Minibinder design against the cell wall hydrolase of Thermodesulforhabdus norvegica

Target sequence: MGFAIRDWYVSEDARYMAATIYGEARGESLEGQVAVAFVIRNRSATRNMTPREVVLQPFQFSCWNPYDPNRPICEQVVDRWDEMFRRLRGVRQCWWVAVGVMAGLLCDPTNGATHYLTKRLYFSELCPDWAHRLTERAHIGKHIFLGEA

Starting binder sequence: SHDEVLAEVERLLDIVIAKASKLPPEDAQRLYVAFIRYAMRVRKPYEPPDVVNDVNENDNSPGFPDESFPALLAR

Here is the predicted structure of the unmutated complex.
């Protein structure tokens, strides 16, 4: 694990995971960022996909949607990694979170969640049908984390 | 300098991963969370003006208590 994780954290997978946590949760607490990171990791494991493949699935992580306000910064984080890592304290924290999750050094605060959405959306009339079909697993920060029964 | 601070944190990350990988899960998390908080607080008086502070500095993560990183690393 340690040898493989060192190769991973300099990889494009680590950059995409960090960028996604940043775009989705940069204003959340550390625990909120860890929670989003575990959703990515849990999907990666259950779908047998790399973290990069998971986050780039169409319309799965809103920060990668066309015209999403966070899409430009997520692209810059990935495309200009050295500059953004140096300049954006939030990117550094998100990267350390991603590394810790993938190295198995952090405990999953979401109890195995594979989905999340904001509490505002969950309790609104616009709540997606898929959210009603899943089980609540954790409430962390502004998000509700969900998984299959 | 800022670059030197970042390089030092990277060296600490390697040490932390190696040590935490040998600990029980709860202890590994304590050490790694303490590392993250330490790394975020390591600020030099001359941090360049183009560095953006875009993290929630009033982080109230009750599951992630604020513990001494040097103390946990030394154990």
């Amino acid at each position: 694990m340690g040898f493989a994780i060192r190769d991973w954290y300099v990889s494009e997978d680590a950059r995409y995971m960090a960028a996604t946590i940043y775009g989705e949760a940069r204003g959340e607490s550390l625990e909120g960022q860890v929670a989003v990171a575990f959703v990515i990791r849990n999907r990666s494991a259950t779908r047998n996909m790399t973290p990069r493949e998971v986050v780039l699935q169409p319309f799965q992580f809103s920060c990668w949607n066309p015209y999403d306000p966070n899409r430009p910064i997520c692209e810059q984080v990935v495309d200009r990694w050295d500059e953004m890592f140096r300049r954006l304290r939030g990117v550094r924290q998100c990267w350390w979170v991603a590394v810790g999750v993938m190295a198995g050094l952090l405990c999953d605060p979401t109890n195995g969640a594979t989905h999340y959405l904001t509490k505002r959306l969950y309790f609104s009339e616009l709540c997606p049908d898929w959210a009603h079909r899943l089980t609540e697993r954790a409430h962390i920060g502004k998000h509700i984390f969900l998984g299959e029964a | 300098s800022h670059d030197e601070v970042l390089a030092e944190v990277e060296r600490l990350l390697d040490i932390v991963i190696a040590k935490a990988s040998k600990l029980p899960p709860e202890d590994a998390q304590r050490l790694y969370v303490a590392f993250i908080r330490y790394a975020m607080r390591v600020r030099k008086p001359y941090e360049p003006p183009d560095v953006v502070n875009d993290v929630n500095e009033n982080d109230n993560s009750p599951g992630f208590p604020d513990e001494s990183f040097p103390a946990l690393l030394a154990r």

All structures and effects described here came from a prediction model and may not reflect real binding.

The first variant changed leucine 13 to tyrosine in the binder's first helix, and proline 25 to tyrosine and glutamine 29 to asparagine in its second. Leu13 had rested on target Tyr9, Pro25 had grazed Cys107, and Gln29 had hydrogen-bonded to the backbone of Leu105 and Cys107. There was reason to expect far weaker binding than with the incumbent, the best design so far, here the starting binder. The binder shifted, Tyr13 moved onto target Trp96, and the other edited residues made no lasting contact. Asparagine may have been too short to replace Gln29, though no edit was isolated.

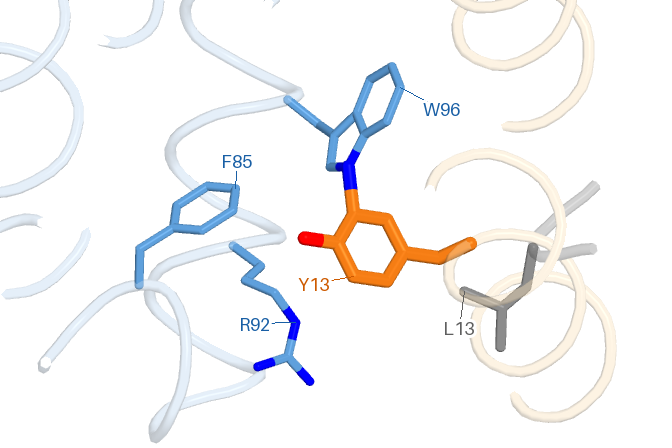
Leucine 13 to tyrosine near target Phe85, Arg92 and Trp96, with the old binder overlaid on the new pose, the old side chain gray, the new one orange and target residues blue. Here and below, any dashes link polar atoms that lie close in one sampled model; the discussion ignores those that don't recur across predictions.

Changing valine 33 to tryptophan altered a second-helix residue that had brushed target Leu30 and Leu106. This binder underperformed the incumbent in predicted binding. Trp33 lay against Leu30 and Glu31, perhaps too bulky to settle toward Leu106.

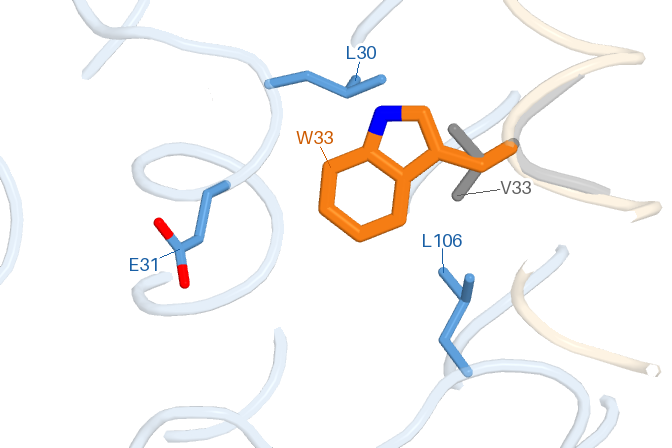
Valine 33 to tryptophan, with target Leu30, Glu31 and Leu106.

Valine 33 to methionine came with two loop edits, valine 51 to isoleucine and aspartate 59 to arginine. Val51 had leaned on target Arg87 and Arg89, while Asp59 had touched Ser29 and hydrogen-bonded to the Leu30 backbone. The combination tended to leave modelled binding alone. Flexible Met33 fitted against Leu30 and Leu106, Ile51 kept Arg89, and Arg59 bonded to the Gly27 backbone, so gains and losses may have balanced.

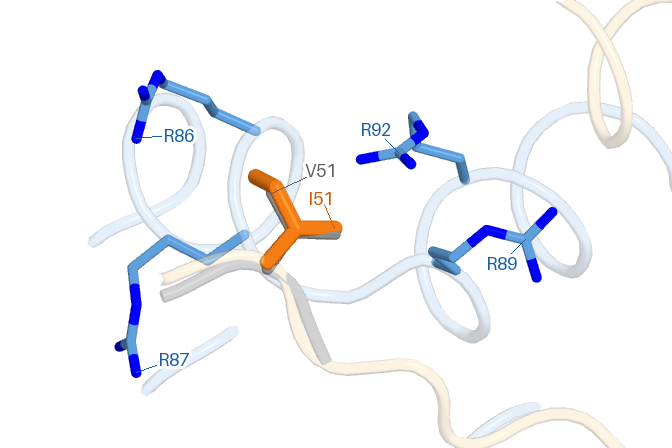
Valine 51 to isoleucine, with target Arg86, Arg87, Arg89 and Arg92.

Aspartate 59 to asparagine removed the charge beside target Ser29 and Leu30. In this variant, the predicted association was about as strong as in the incumbent. Asn59 stayed against Ser29 without the Leu30 hydrogen bond, which was apparently dispensable.

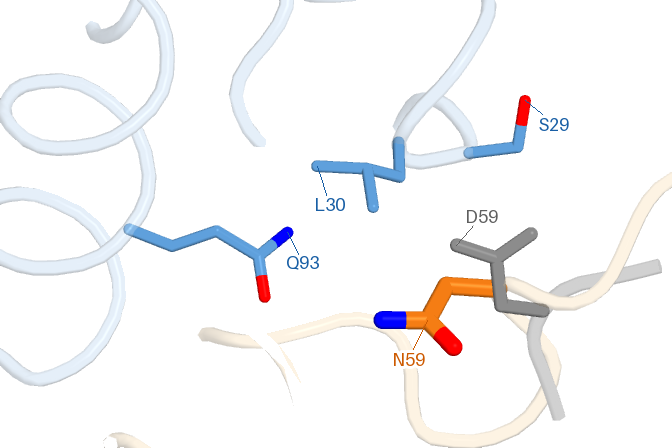
Aspartate 59 to asparagine, with target Ser29, Leu30 and Gln93.

Tyrosine 32 to leucine replaced a second-helix ring that had nestled among target Trp96, Gly100, Leu105 and Leu106, hydrogen-bonding to the Trp96 and Gly100 backbone. For predicted binding, the edit was very harmful. Leu32 lost the hydrogen bonds and the Trp96 contact, and its short, branched shape may have filled this hydrophobic site poorly.

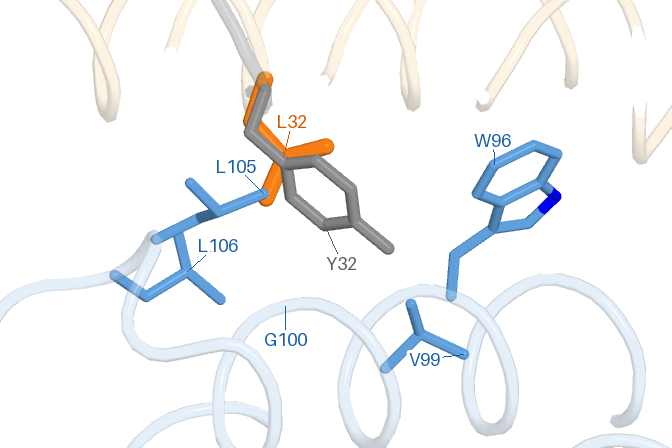
Tyrosine 32 to leucine, with target Trp96, Val99, Gly100, Leu105 and Leu106.

Leucine 6 to histidine, glutamine 29 to methionine and aspartate 59 to proline came together. Leu6, in the first helix, had skimmed target Arg86 and Arg92, Gln29 had held the stretch from Leu105 to Cys107, and Asp59 had adjoined Ser29 and Leu30. Binding was expected to be far weaker. The model could not place this binder reliably, so contacts offered no explanation. Losing the Gln29 amide or stiffening the loop with proline were both plausible causes.

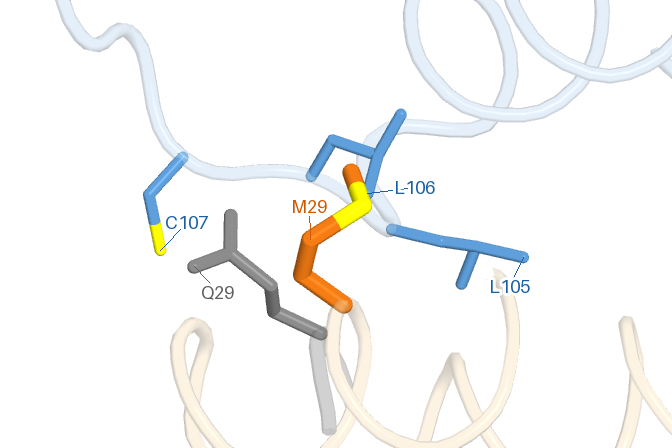
Glutamine 29 to methionine, overlaid on the earlier design's pose, with target Leu105, Leu106 and Cys107.

Glutamate 57 to methionine changed a loop residue with no consistent target contact. The resulting binder roughly matched the incumbent in modelled binding. Met57 only grazed target Arg89, probably too lightly to matter.

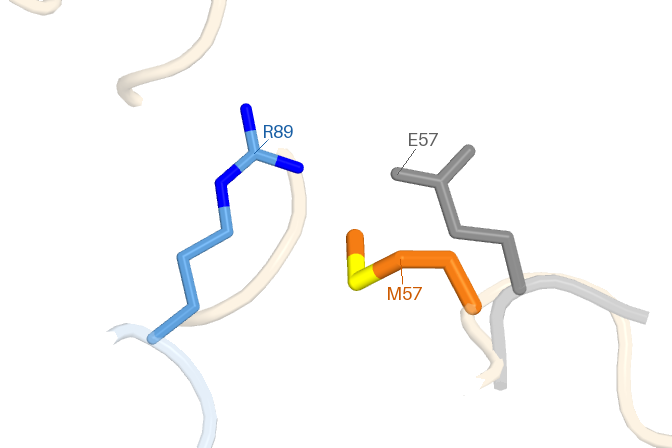
Glutamate 57 to methionine, with target Arg89.

Valine 52 to tryptophan enlarged a loop residue that had touched target Leu88 and paired backbone to backbone with Arg87 and Arg89. This tended to leave predicted binding unchanged. Trp52 gave up that pairing, but its backbone bonded to Tyr22 and it lay against Ile73 and Leu88, possibly an even trade.

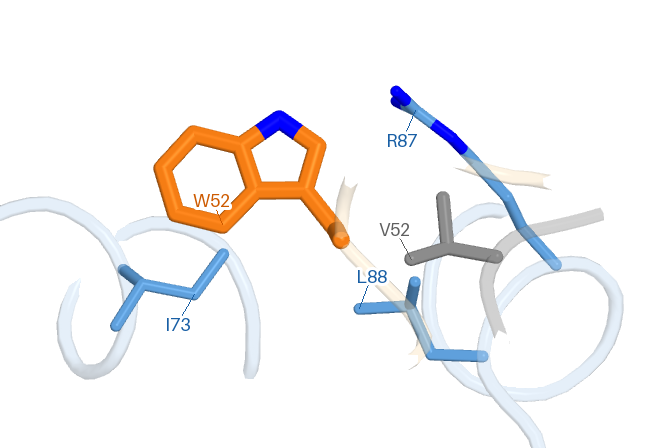
Valine 52 to tryptophan, with the old binder overlaid on the new pose, near target Ile73, Arg87 and Leu88.

Aspartate 50 to glycine removed a loop side chain that had formed a salt bridge with target Arg87. The variant's computed binding was about as strong as the incumbent's. Gly50 hardly reached Arg87, suggesting that the bridge had contributed little, as is common for ion pairs exposed to water.

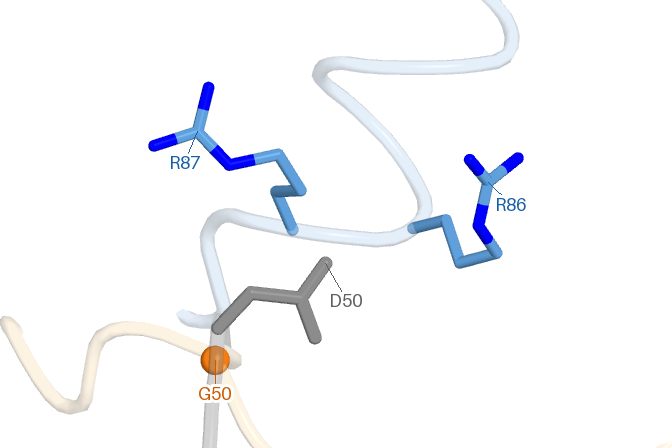
Aspartate 50 to glycine, with target Arg86 and Arg87.

Proline 62 to lysine put a positive charge at a loop position in light contact with target Glu31. For predicted binding, it was inconsequential. Lys62 formed no salt bridge, and hydrogen bonds from binder Asp59 and Ser61 disappeared at no evident cost.

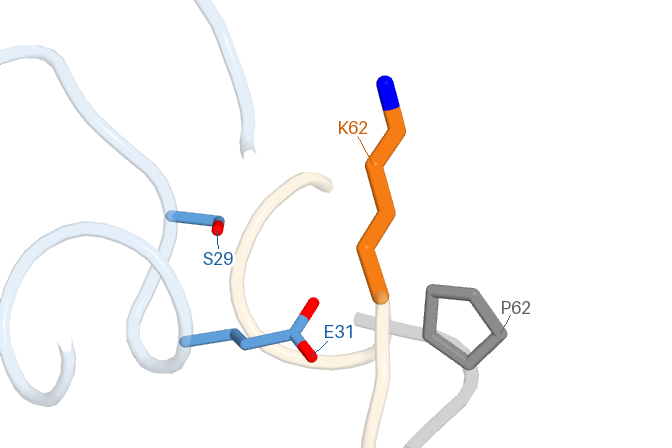
Proline 62 to lysine, with target Ser29 and Glu31.

Arginine 37 to glutamate reversed a second-helix charge that had only brushed target Leu30. There was reason to expect much weaker binding. The binder shifted, Glu37 lost touch with the target, and binder Val52 left Arg87, Leu88 and Arg89. So faint an original contact did not explain this, and Arg37 may instead have supported the binder's own acidic loop.

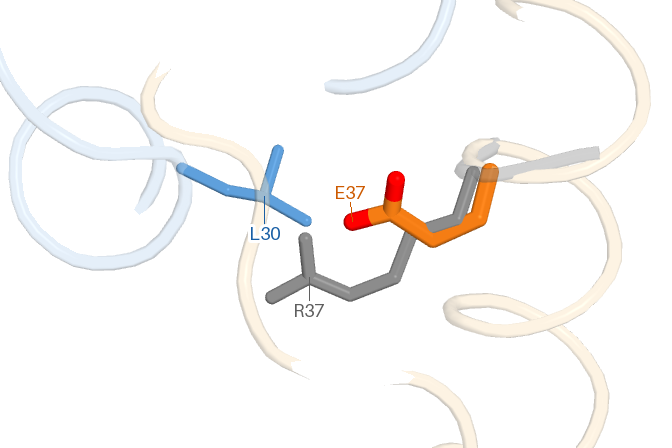
Arginine 37 to glutamate, with target Leu30.

Glycine 63 to asparagine added a side chain where the loop had skimmed target Glu31. This binder outperformed the incumbent in predicted binding and replaced it. Asn63 lay against Glu31 and hydrogen-bonded to it, and this polar partner for the target's acid probably accounted for the gain.

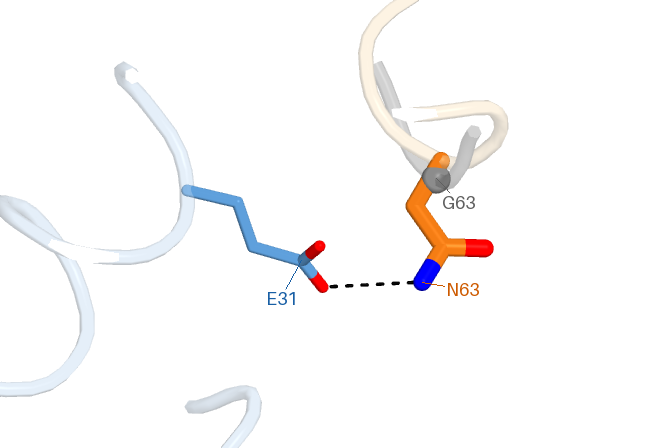
Glycine 63 to asparagine, with target Glu31.

Glutamate 26 to lysine reversed a second-helix charge at the fringe of target Cys107. This tended to worsen modelled binding. Lys26 touched Cys107 just as lightly, while elsewhere the binder gained contact with Leu105 and lost some with Trp96 and Arg92. No clear cause emerged.

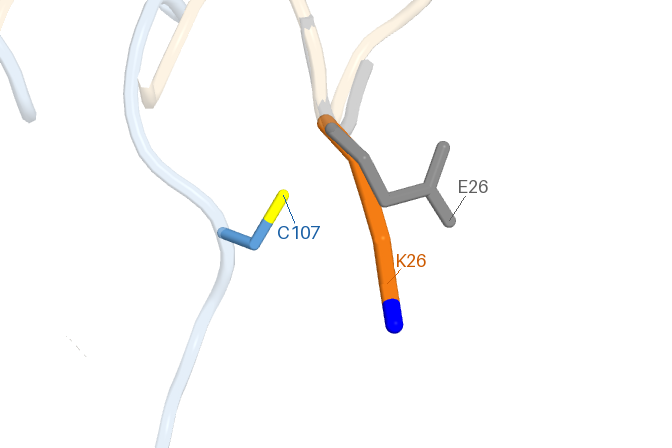
Glutamate 26 to lysine, with target Cys107.

Histidine 2 to tyrosine and arginine 43 to alanine were combined with aspartate 50 to glycine. In the incumbent, first-helix His2 had made no lasting contact, second-helix Arg43 had sat near the like charge of target Arg92, and Asp50 had paired with Arg87. The variant's predicted association was stronger, and it became the incumbent. Tyr2 rested on Arg86 and hydrogen-bonded to its backbone and to Arg92, while Ala43 presumably relieved repulsion. Gly50 had been neutral alone, so the other edits were the likelier contributors, though their effects were not separated.

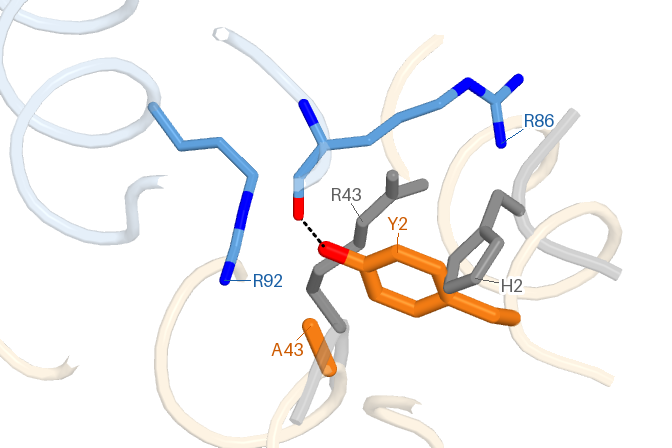
Histidine 2 to tyrosine and arginine 43 to alanine, with target Arg86 and Arg92.

Glutamate 57 to alanine trimmed a loop residue that by then grazed target Arg89. For computed binding, this made little difference. Ala57 made no consistent contact, again suggesting a peripheral position.

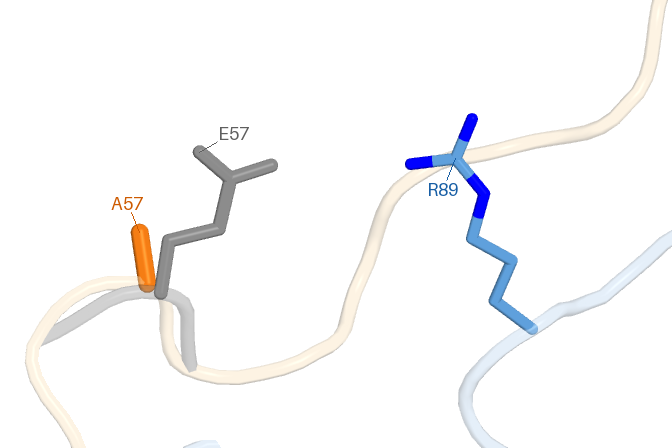
Glutamate 57 to alanine, with target Arg89.

Asparagine 53 to aspartate charged a loop residue that had hydrogen-bonded to target Arg89. Binding was expected to be neither stronger nor weaker. Asp53 formed a salt bridge with Arg89, but binder Glu47 lay less closely against that arginine, so the acids may have competed.

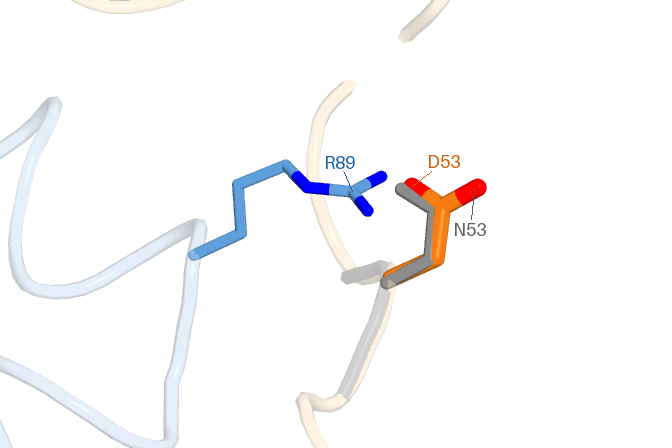
Asparagine 53 to aspartate, with target Arg89.

Glutamate 47 to aspartate shortened a loop residue that had formed salt bridges with target Arg89 and Arg92. This binder kept level with the incumbent in predicted binding. Asp47 retained the bridges, suggesting that either length of acid would serve.

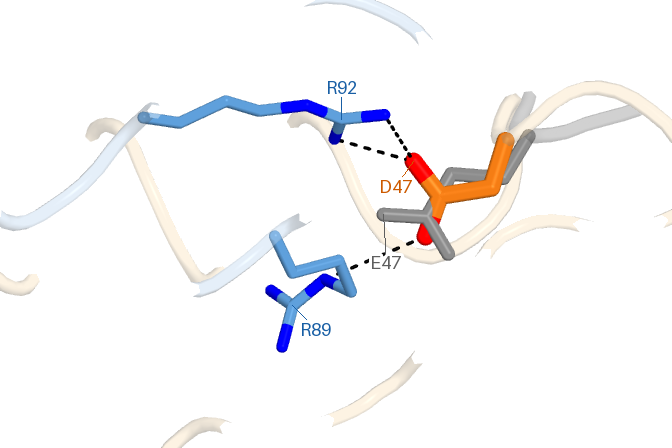
Glutamate 47 to aspartate, with target Arg89 and Arg92.

Valine 9 to leucine and glutamate 10 to aspartate, in the first helix, accompanied tyrosine 32 to phenylalanine. Val9 had touched target Trp96, Glu10 had touched Tyr9, and Tyr32 had occupied its site beside Gly100. Together the edits tended to leave modelled binding alone. Leu9 kept Trp96, Asp10 formed a salt bridge with Arg6, and Phe32 lay against Val99, Gly100, Leu105 and Leu106. The tyrosine hydroxyl seemed dispensable, unless the other edits compensated.

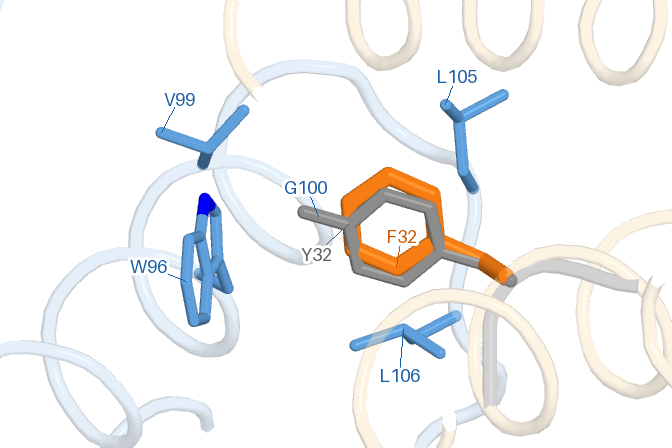
Tyrosine 32 to phenylalanine, with target Trp96, Val99, Gly100, Leu105 and Leu106.

Glutamate 26 to aspartate, tyrosine 32 to methionine and asparagine 53 to serine altered the residues beside target Cys107, Gly100 and Arg89, respectively. The predicted association was about as strong as in the incumbent. Asp26 still brushed Cys107, and Ser53 kept a hydrogen bond to Arg89. Met32 touched the same residues as Leu32 had, so contacts did not explain their different outcomes. Methionine's flexibility or the other changes in this binder may have helped.

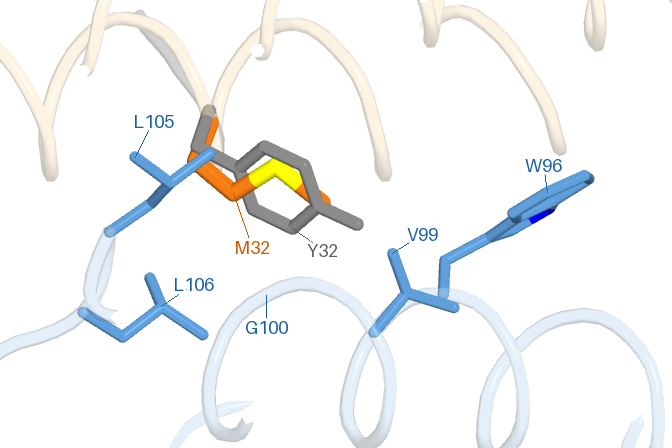
Tyrosine 32 to methionine, with target Trp96, Val99, Gly100, Leu105 and Leu106.

The best design carried histidine 2 to tyrosine, arginine 43 to alanine, aspartate 50 to glycine and glycine 63 to asparagine. It had a confidently modelled interface and was predicted to bind far better than the starting binder.

Final binder sequence: SYDEVLAEVERLLDIVIAKASKLPPEDAQRLYVAFIRYAMRVAKPYEPPGVVNDVNENDNSPNFPDESFPALLAR

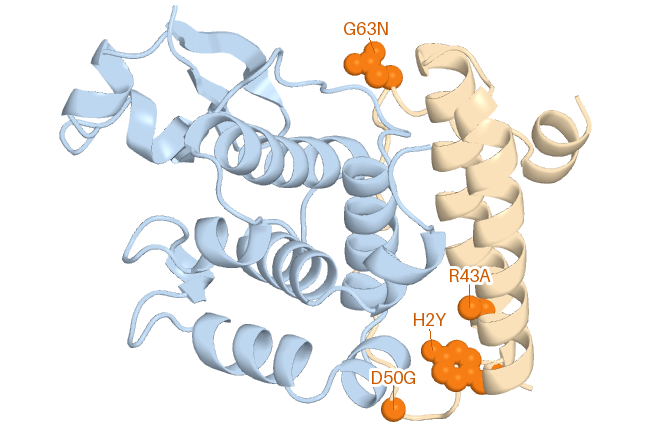
The whole final complex, with the target pale blue, the binder pale orange and side chains differing from the start as orange spheres.

The predictions favored hydrophobic cover for target Trp96 and Leu105, supplied by binder positions 9, 13, 17, 20, 32, 35, 36 and 39. Position 32 suited tyrosine, with phenylalanine or methionine tolerated alongside other edits. Gln29 appeared worth keeping for the target backbone at Leu105 and Cys107, although it was never changed alone. Around target Arg86, Arg89 and Arg92, the favored binder had tyrosine at 2, an acid at 47, a hydrogen-bonding side chain at 53 and a small neutral residue at 43. At target Glu31, it had asparagine at 63, beside Phe64. Binder positions 50, 57, 59 and 62 tolerated some change. The predictions argued against leucine at 32, tryptophan at 33, and charge reversals at 26 or 37, even though those charged residues scarcely met the target.